Mutations in an antibody Fv designed against ArsR2

The target was the archaeal arsenical resistance operon repressor ArsR2, whose residues carry no prefix: MRTDILKAMADETRLGILARLRKGEVCACKLPKLVGTTQPAVSQHLKVLSDSGLVQRRKEGTKRIYSLSPRGAKVLTAVSRW

The starting Fv, with heavy (H:) and light (L:) chains each numbered sequentially, was: VH: QVQLVQSGAEVKKPGSSVKVSCKASGGTISNYGISWVRQAPGQGLEWMGWILASVGIANYAQKFQGRVIITADESSNTAYMELNSLKSEDTAVYYCAKGSFGELTIDKASLFYYMEIWGQGTMVTVSS VL: DIVLTQTPLSLPVSLGDQASISCRSSQSLESYGGDLRLHWYLQKPGQSPKLLIYKGTNRASGVPDRFSGSGSGTDFTLKISRVEAEDLGVYFCSQGVNLLSATFGAGTKLELK

The two are predicted to dock like this:
Amino acid sequence: MRTDILKAMADETRLGILARLRKGEVCACKLPKLVGTTQPAVSQHLKVLSDSGLVQRRKEGTKRIYSLSPRGAKVLTAVSRW
Amino acid sequence: QVQLVQSGAEVKKPGSSVKVSCKASGGTISNYGISWVRQAPGQGLEWMGWILASVGIANYAQKFQGRVIITADESSNTAYMELNSLKSEDTAVYYCAKGSFGELTIDKASLFYYMEIWGQGTMVTVSS
Amino acid sequence: DIVLTQTPLSLPVSLGDQASISCRSSQSLESYGGDLRLHWYLQKPGQSPKLLIYKGTNRASGVPDRFSGSGSGTDFTLKISRVEAEDLGVYFCSQGVNLLSATFGAGTKLELK
């Protein structure tokens, strides 16, 4: 599980998604433009992040809304101290 | 100012284990990554692994996977490195170091790690 | 793992000389945001390593301005404009990208002729 978290963070697109989620939840539909890639690529990245336990999602109608999990928030806080 | 003070020198027999301590002062260990690096006599620096104490995540160099355990005790502000199944080639000075991570923002979507402050080192001699 | 190759391994100098040490990485160390993820450490005789340069060009606290770092992509350089006796020791480059590993170059020993 800990290796999965570090591997999930070892990608600049996924780190960009995580950085955005530190500011609050976001619809998956808005992430492609924010991180400069396609919706299919974002969906794969979100699966990797979700499987590692860093993010969680909820449905709002047909939208998938993503946020940091409690664990994800703690990990990002720990690695962002400078 | 953060300081790292390590436990004293140890002499060990092959096949045994050693556990080196690294106590932080002037700062809180849970705010940092603590890395362990060793240096065999006359040799260069070899990274062993690190720990993020606040979340209990440790990561190890492939060479030491399965033999090294890095832990932290937030209440005593101390990190530990335990190396098992010692061999003569494990004779080295073992350093702990306080790491710093890069900034994680949308504009800087990358993380990296460097070792800002180092402990004084702990000599571990493995001989029969 | 990312391999760092330092040259030279031994650098004999006279006090007052310029010195230049190279570190080449097997992979680019430039981050998405433009940071140079290459760092330099100095280990003086009988001492622990100390951070000298971080993020390619930034001097650590208390490091004199005669030390400068530069580079891009895979090629990085540490320069000392005027070597002083306190600068003698072994210089290591290092990287820690992706949090998965950290590596060091083999070291460059700066020593008197």

All structures were modeled, and every effect on binding is a prediction drawn from them.

Step 1 made H:A58L/L:Y32R. H:A58 in CDR-H2 had no stable contact, while L:Y32 in CDR-L1 lay against E12 and hydrogen-bonded to it through the backbone. Predicted binding improved, and this design became the reference. H:L58 grazed R2, and L:R32 kept the tyrosine's contacts. A positive charge beside acidic E12 may explain the gain.

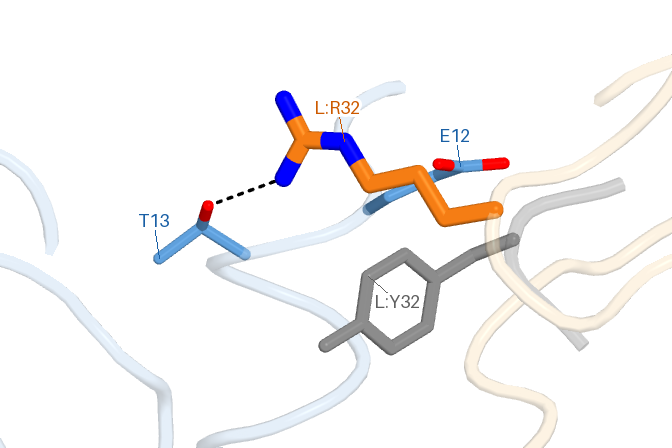
L:Y32R near E12 and T13, with the old side chain gray, the new one orange and target residues blue. Each close-up shows one of several predicted models, with close polar atoms joined by dashes; the text counts only contacts that most of the models share.

Step 2 tested H:F101Y/H:L104N/L:L100D. In CDR-H3, H:F101 touched V79, S80 and W82, and H:L104 touched L15; L:L100 in CDR-L3 covered L6, K7 and A10. Predicted binding was greatly reduced. The tyrosine kept only V79, and the asparagine and aspartate disengaged, probably because polar groups suited these largely hydrophobic surfaces poorly.

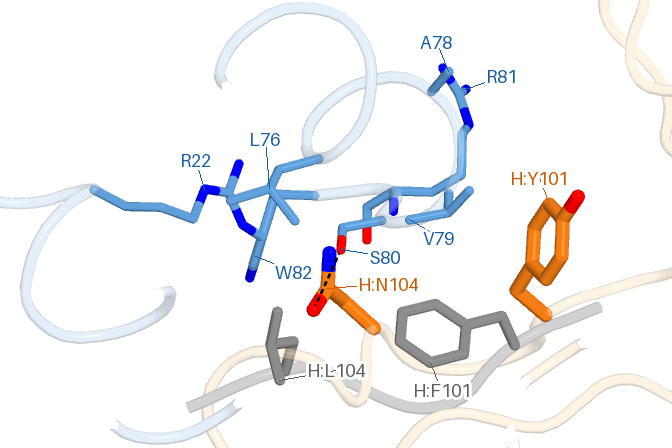
H:F101Y/H:L104N with L76, V79, S80 and W82.

Step 3 combined H:F101L/L:L99A/L:L100Y. H:F101 and L:L100 had the contacts just described, and neighboring L:L99 rested on V79. The set was expected to hurt. H:L101 lost S80, L:A99 no longer reached the target, and L:Y100 lost A10, suggesting that the smaller side chains left gaps around V79.

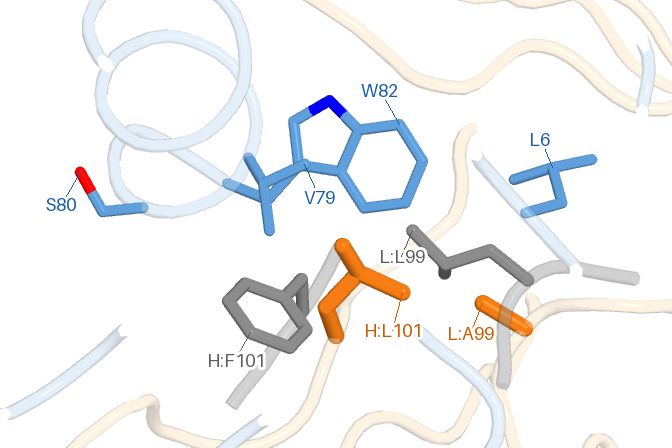
H:F101L/L:L99A with L6, V79, S80 and W82.

Step 4 introduced H:I57L/H:A109P/H:M115F. H:I57 in CDR-H2 contacted L6 and V75; in CDR-H3, H:A109 touched L15 and H:M115 made no lasting contact. Predicted binding improved, and all three mutations entered the reference. H:L57 traded V75 for I5, H:P109 stayed on L15, H:F115 remained off the target, and L:L99 gained L6. A closer fit to the N-terminal helix or a loop stiffened by proline could have contributed.

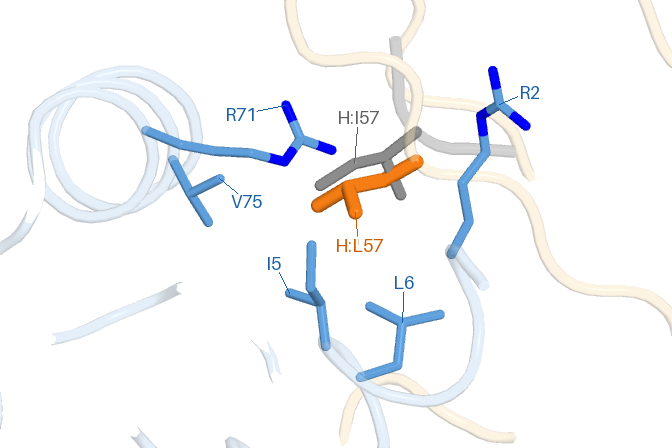
H:I57L with I5, L6 and V75.

Step 5 made H:L52D/H:L57P/L:S31H. In CDR-H2, H:L52 lay against A78 and W82, and H:L57 against I5 and L6; L:S31 in CDR-L1 skimmed E12. Predicted binding fell sharply. H:D52 formed a salt bridge with R81 and a hydrogen bond with W82, H:P57 made a backbone hydrogen bond with M1, and L:H31 still only skimmed E12. However, position 57 left I5 and L6, and H:W50 lost L6. The new polar bonds apparently did not repay the lost hydrophobic packing.

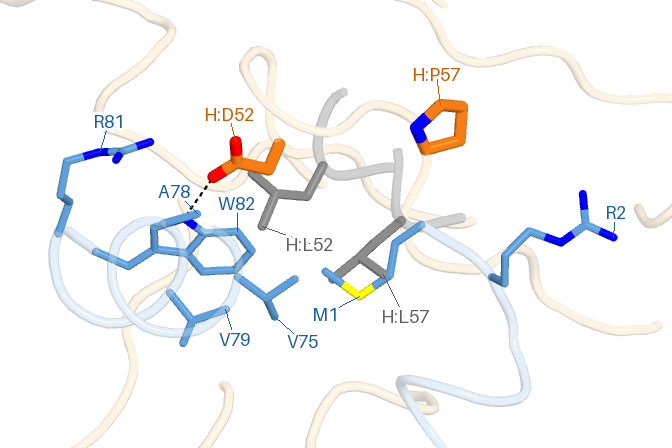
H:L52D/H:L57P with M1, A78, R81 and W82.

Step 6 paired H:Y32W/H:L104I. H:Y32 in CDR-H1 brushed W82, and H:L104 contacted L15 and A19. Predicted binding was essentially unchanged, and the pair was not retained. The tryptophan remained peripheral, and the isoleucine lost A19 but held L15, which may have been the more important partner.

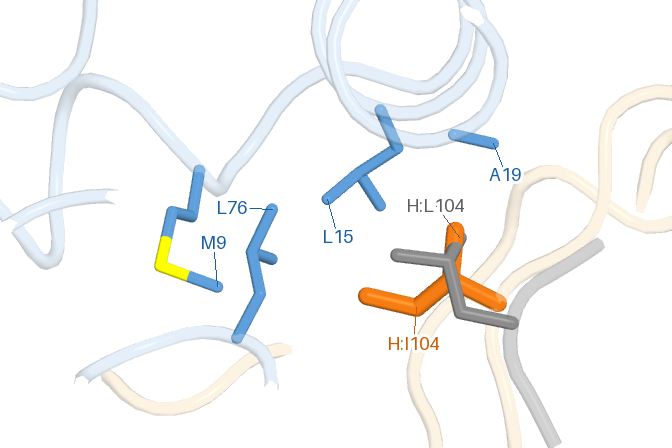
H:L104I with L15 and A19.

Step 7 tested H:P109I/H:S110G/L:S31D. H:P109 sat on L15, adjacent H:S110 touched E12, and L:S31 lay at the edge of E12. These changes were expected to hurt. H:I109 kept L15, but H:G110 lost E12 and L:R32 lost its backbone hydrogen bond to it. A looser loop and an aspartate near the like-charged E12 were plausible causes.

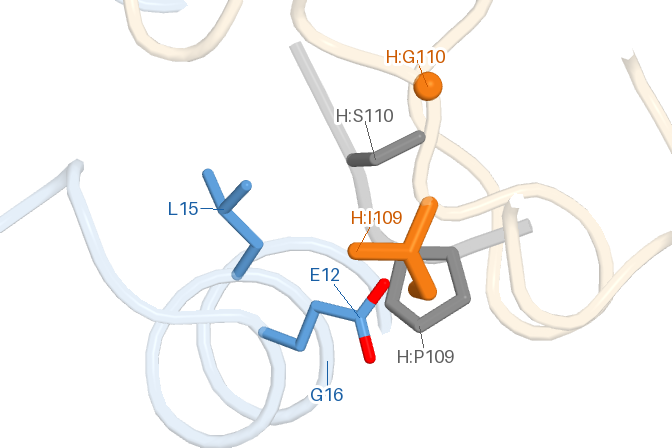
H:P109I/H:S110G with E12, L15 and G16.

Step 8 made H:I106E/H:L111M in CDR-H3. H:I106 lightly touched A19 and R20, while H:L111 spanned L15 and V79. Predicted binding stayed about level, so the reference stood. H:E106 settled against A19 and R20 and formed a salt bridge with K23, and H:M111 added M9. H:N31 of CDR-H1 meanwhile lost its hydrogen bond to R81, which may have offset these gains.

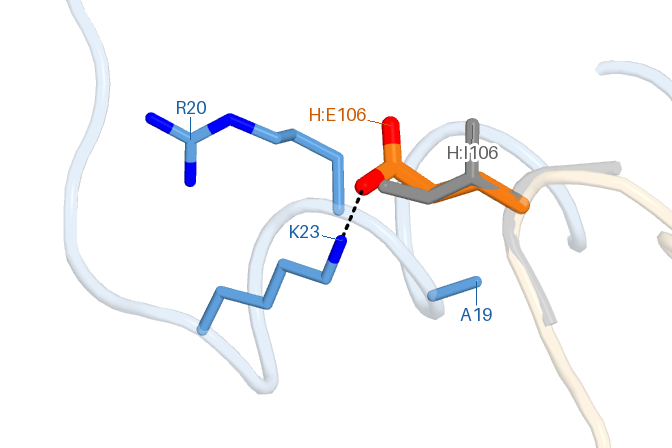
H:I106E with A19, R20 and K23.

Step 9 combined H:G56T/H:P109L/L:L100Y. H:G56 in CDR-H2 grazed R2 and R71, H:P109 touched L15, and L:L100 covered L6, K7 and A10. Predicted binding was reduced. The contacts hardly changed and did not explain why, although both proline replacement and L:L100Y had appeared in earlier unfavorable sets.

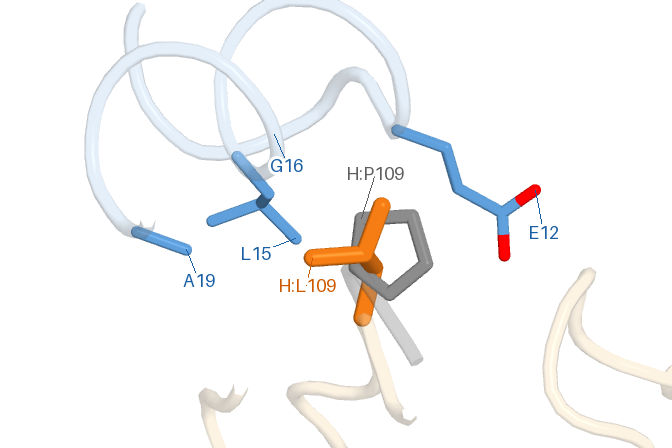
H:P109L with E12, L15, G16 and A19.

Step 10 introduced H:L57I/H:P109S/L:R32Y. H:L57 contacted I5 and L6, and H:P109 contacted L15. In this reference, L:R32 made a salt bridge and a backbone hydrogen bond with E12, and a hydrogen bond with T13. The combination was expected to hurt. H:I57 exchanged I5 for V75, and L:Y32 merely lay against E12. A new hydrogen bond from H:S109 to the E12 backbone and a salt bridge from L:R37 to E12 apparently failed to compensate.

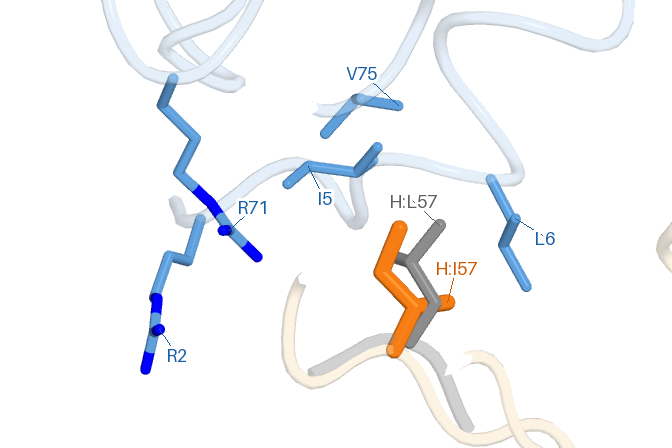
H:L57I with I5, L6 and V75.

Step 11 made H:G33N/H:S100E/H:I106V. H:G33 in CDR-H1 and H:S100 in CDR-H3 each brushed W82, and H:I106 had only a light hold on A19 and R20. The set was expected to help and became the reference. H:E100 formed a salt bridge with R81, H:G102 bonded to R81 backbone to backbone, and H:V106 sat more firmly on A19 and R20. H:N33 was out of contact and H:N31 released R81, so the gain probably reflected better seating of CDR-H3.

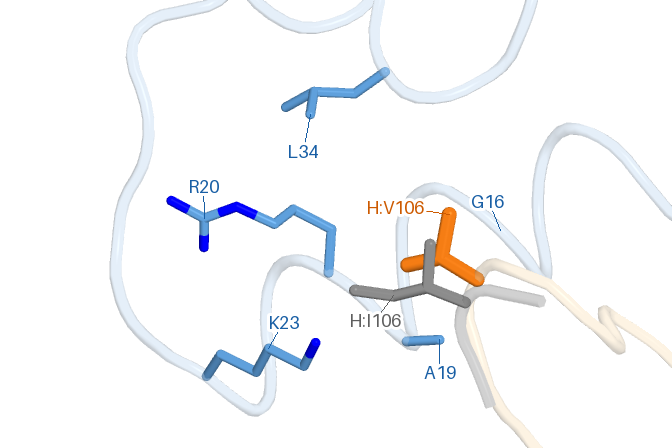
H:I106V with A19 and R20.

Step 12 tested H:N33M/H:L52I/H:G56D. H:L52 rested on A78, whereas H:N33 and H:G56 had no consistent partner. Predicted binding improved, and these mutations were carried forward. H:M33 stayed off the target, H:I52 grazed A78 and V79, and H:D56 lay loosely near R2 and R71. Such faint contacts did not explain the result, though attraction between the aspartate and the arginines was possible.

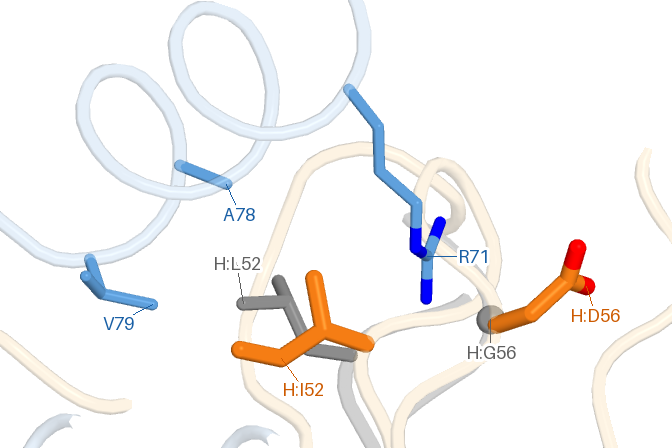
H:L52I/H:G56D with R71, A78 and V79.

Step 13 combined H:E100Y/H:F101Y/H:P109Q. H:E100 was paired with R81, H:F101 touched V79 and S80, and H:P109 touched E12 and L15. A large reduction in binding was predicted. H:Y100 disengaged, H:Y101 shifted to A78 and V79, and H:Q109 to L15 and G16. H:G102 lost its bond to R81 and H:V106 lost R20, suggesting that CDR-H3 had been unseated at several points.

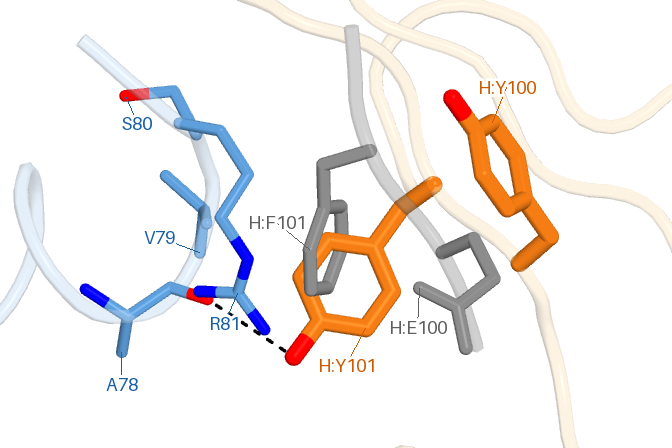
H:F101Y/H:E100Y with A78, V79, S80 and R81.

Step 14 made H:L57R/H:N59L/H:E100K. In CDR-H2, H:L57 contacted R2 and I5, and H:N59 contacted L6; H:E100 formed the R81 salt bridge. Predicted binding was about the same, and the reference was kept. H:R57 held I5 and paired with D4, though close to the like-charged R71. H:L59 only brushed L6, and H:K100 lay against W82. The R81 salt bridge and the H:G102 bond both disappeared, so they seemed either dispensable or offset by the new contacts.

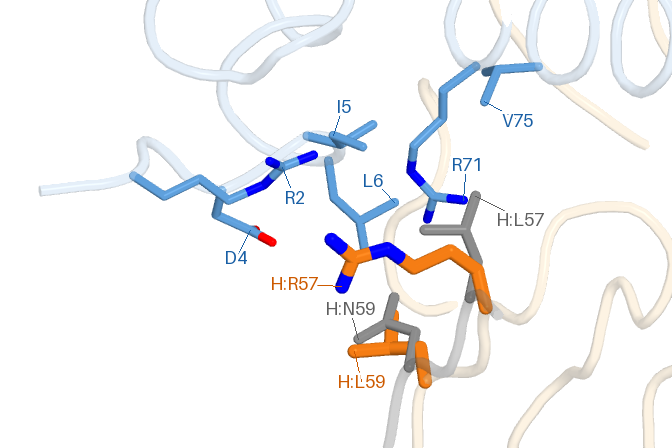
H:L57R/H:N59L with D4, I5, L6 and R71.

Step 15 paired H:E103Q/H:L104Y in CDR-H3. H:E103 lay against W82, and H:L104 against L15 and A19. The pair was expected neither to help nor to hurt and was not adopted. H:Y104 kept both partners, hydrogen-bonded to their backbones and reached L76 and S80, while H:Q103 loosened from W82. The site appeared to accept an aromatic ring, perhaps at the price of the H:G102 bond to R81, which was lost.

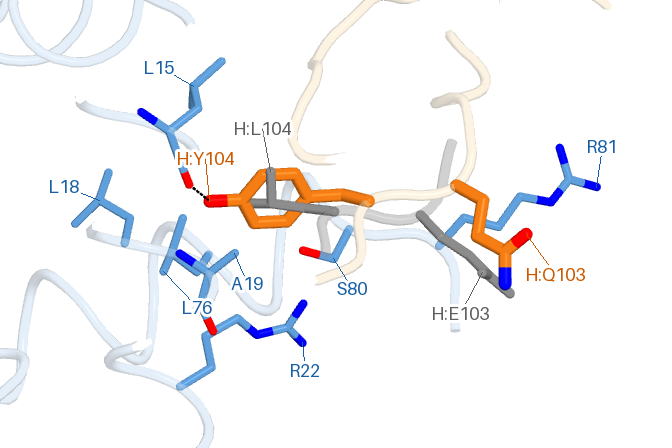
H:L104Y/H:E103Q with L15, A19, L76, S80 and R81.

Step 16 tested H:W50T/H:L58A/H:P109S. H:W50 in CDR-H2 rested on L6, H:L58 grazed it, and H:P109 touched E12 and L15. The set was expected to hurt considerably. H:T50 lost the target, H:A58 stayed marginal, and H:S109 again bonded to the E12 backbone, while H:L111 lost M9 and L:N98 lost A10. Removing the large ring beside L6 probably contributed, though this was not isolated.

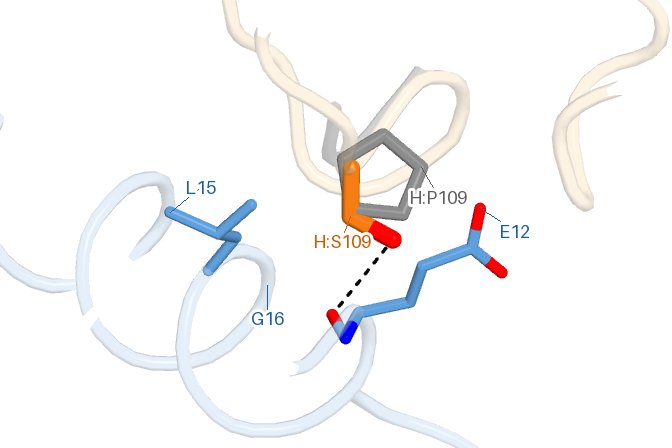
H:P109S with E12, L15 and G16.

Step 17 introduced H:F101D/H:V106W/L:S31Y. H:F101 contacted V79 and S80, H:V106 contacted A19 and R20, and L:S31 skimmed E12. Predicted binding was strongly reduced. H:D101 hydrogen-bonded to the S80 backbone but left V79, and H:W106 made only glancing contacts. L:Y31 lay against E12, while L:R32 lost its backbone bond there. A charge beside V79 and excess bulk at position 106 were likely liabilities.

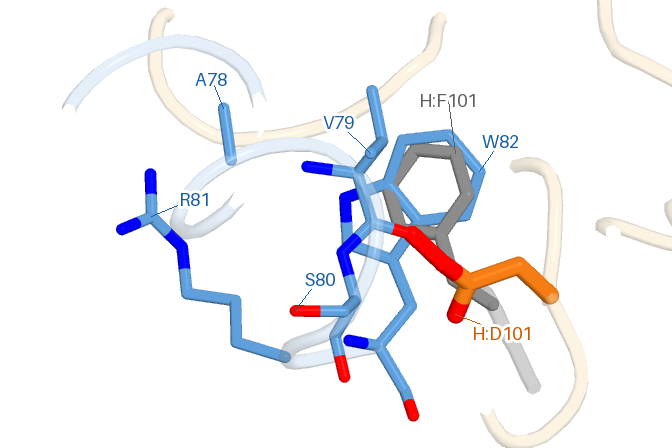
H:F101D with V79, S80, R81 and W82.

The best design came from step 12, with a confidently modeled interface and predicted binding far better than at the start. It carried H:G33M/H:L52I/H:G56D/H:I57L/H:A58L/H:S100E/H:I106V/H:A109P/H:M115F/L:Y32R, giving the sequence: VH: QVQLVQSGAEVKKPGSSVKVSCKASGGTISNYMISWVRQAPGQGLEWMGWIIASVDLLNYAQKFQGRVIITADESSNTAYMELNSLKSEDTAVYYCAKGEFGELTVDKPSLFYYFEIWGQGTMVTVSS VL: DIVLTQTPLSLPVSLGDQASISCRSSQSLESRGGDLRLHWYLQKPGQSPKLLIYKGTNRASGVPDRFSGSGSGTDFTLKISRVEAEDLGVYFCSQGVNLLSATFGAGTKLELK

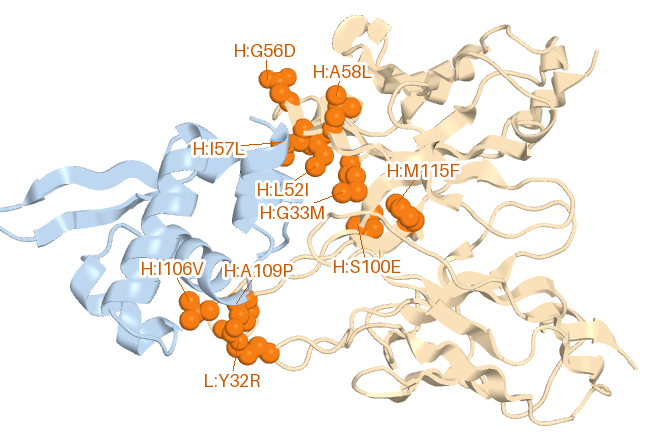
The final complex, with ArsR2 pale blue, the Fv pale orange and the side chains that differ from the start as orange spheres.

Because mutations always came in groups, preferences at single positions remained inferences. The predictions favored hydrophobic coverage of the target's helices: H:W50 on L6, H:L57 on I5, H:V55 on V75 and A78, H:F101 and L:L99 on V79, and H:L111 across M9, L15 and V79. Around L15 and A19 they favored H:P109, a compact H:V106, and leucine at H:104, where isoleucine and tyrosine also appeared tolerated. Complementary charges suited the polar edges, with L:R32 at E12 and, less decisively, H:E100 at R81.

The predictions disfavored every set that replaced H:F101, H:P109, H:W50 or L:L100, as well as those placing proline at H:57, asparagine at H:104 or tryptophan at H:106. Above all, they argued against giving up hydrophobic packing near L6, L15 and V79 in exchange for new hydrogen bonds or salt bridges.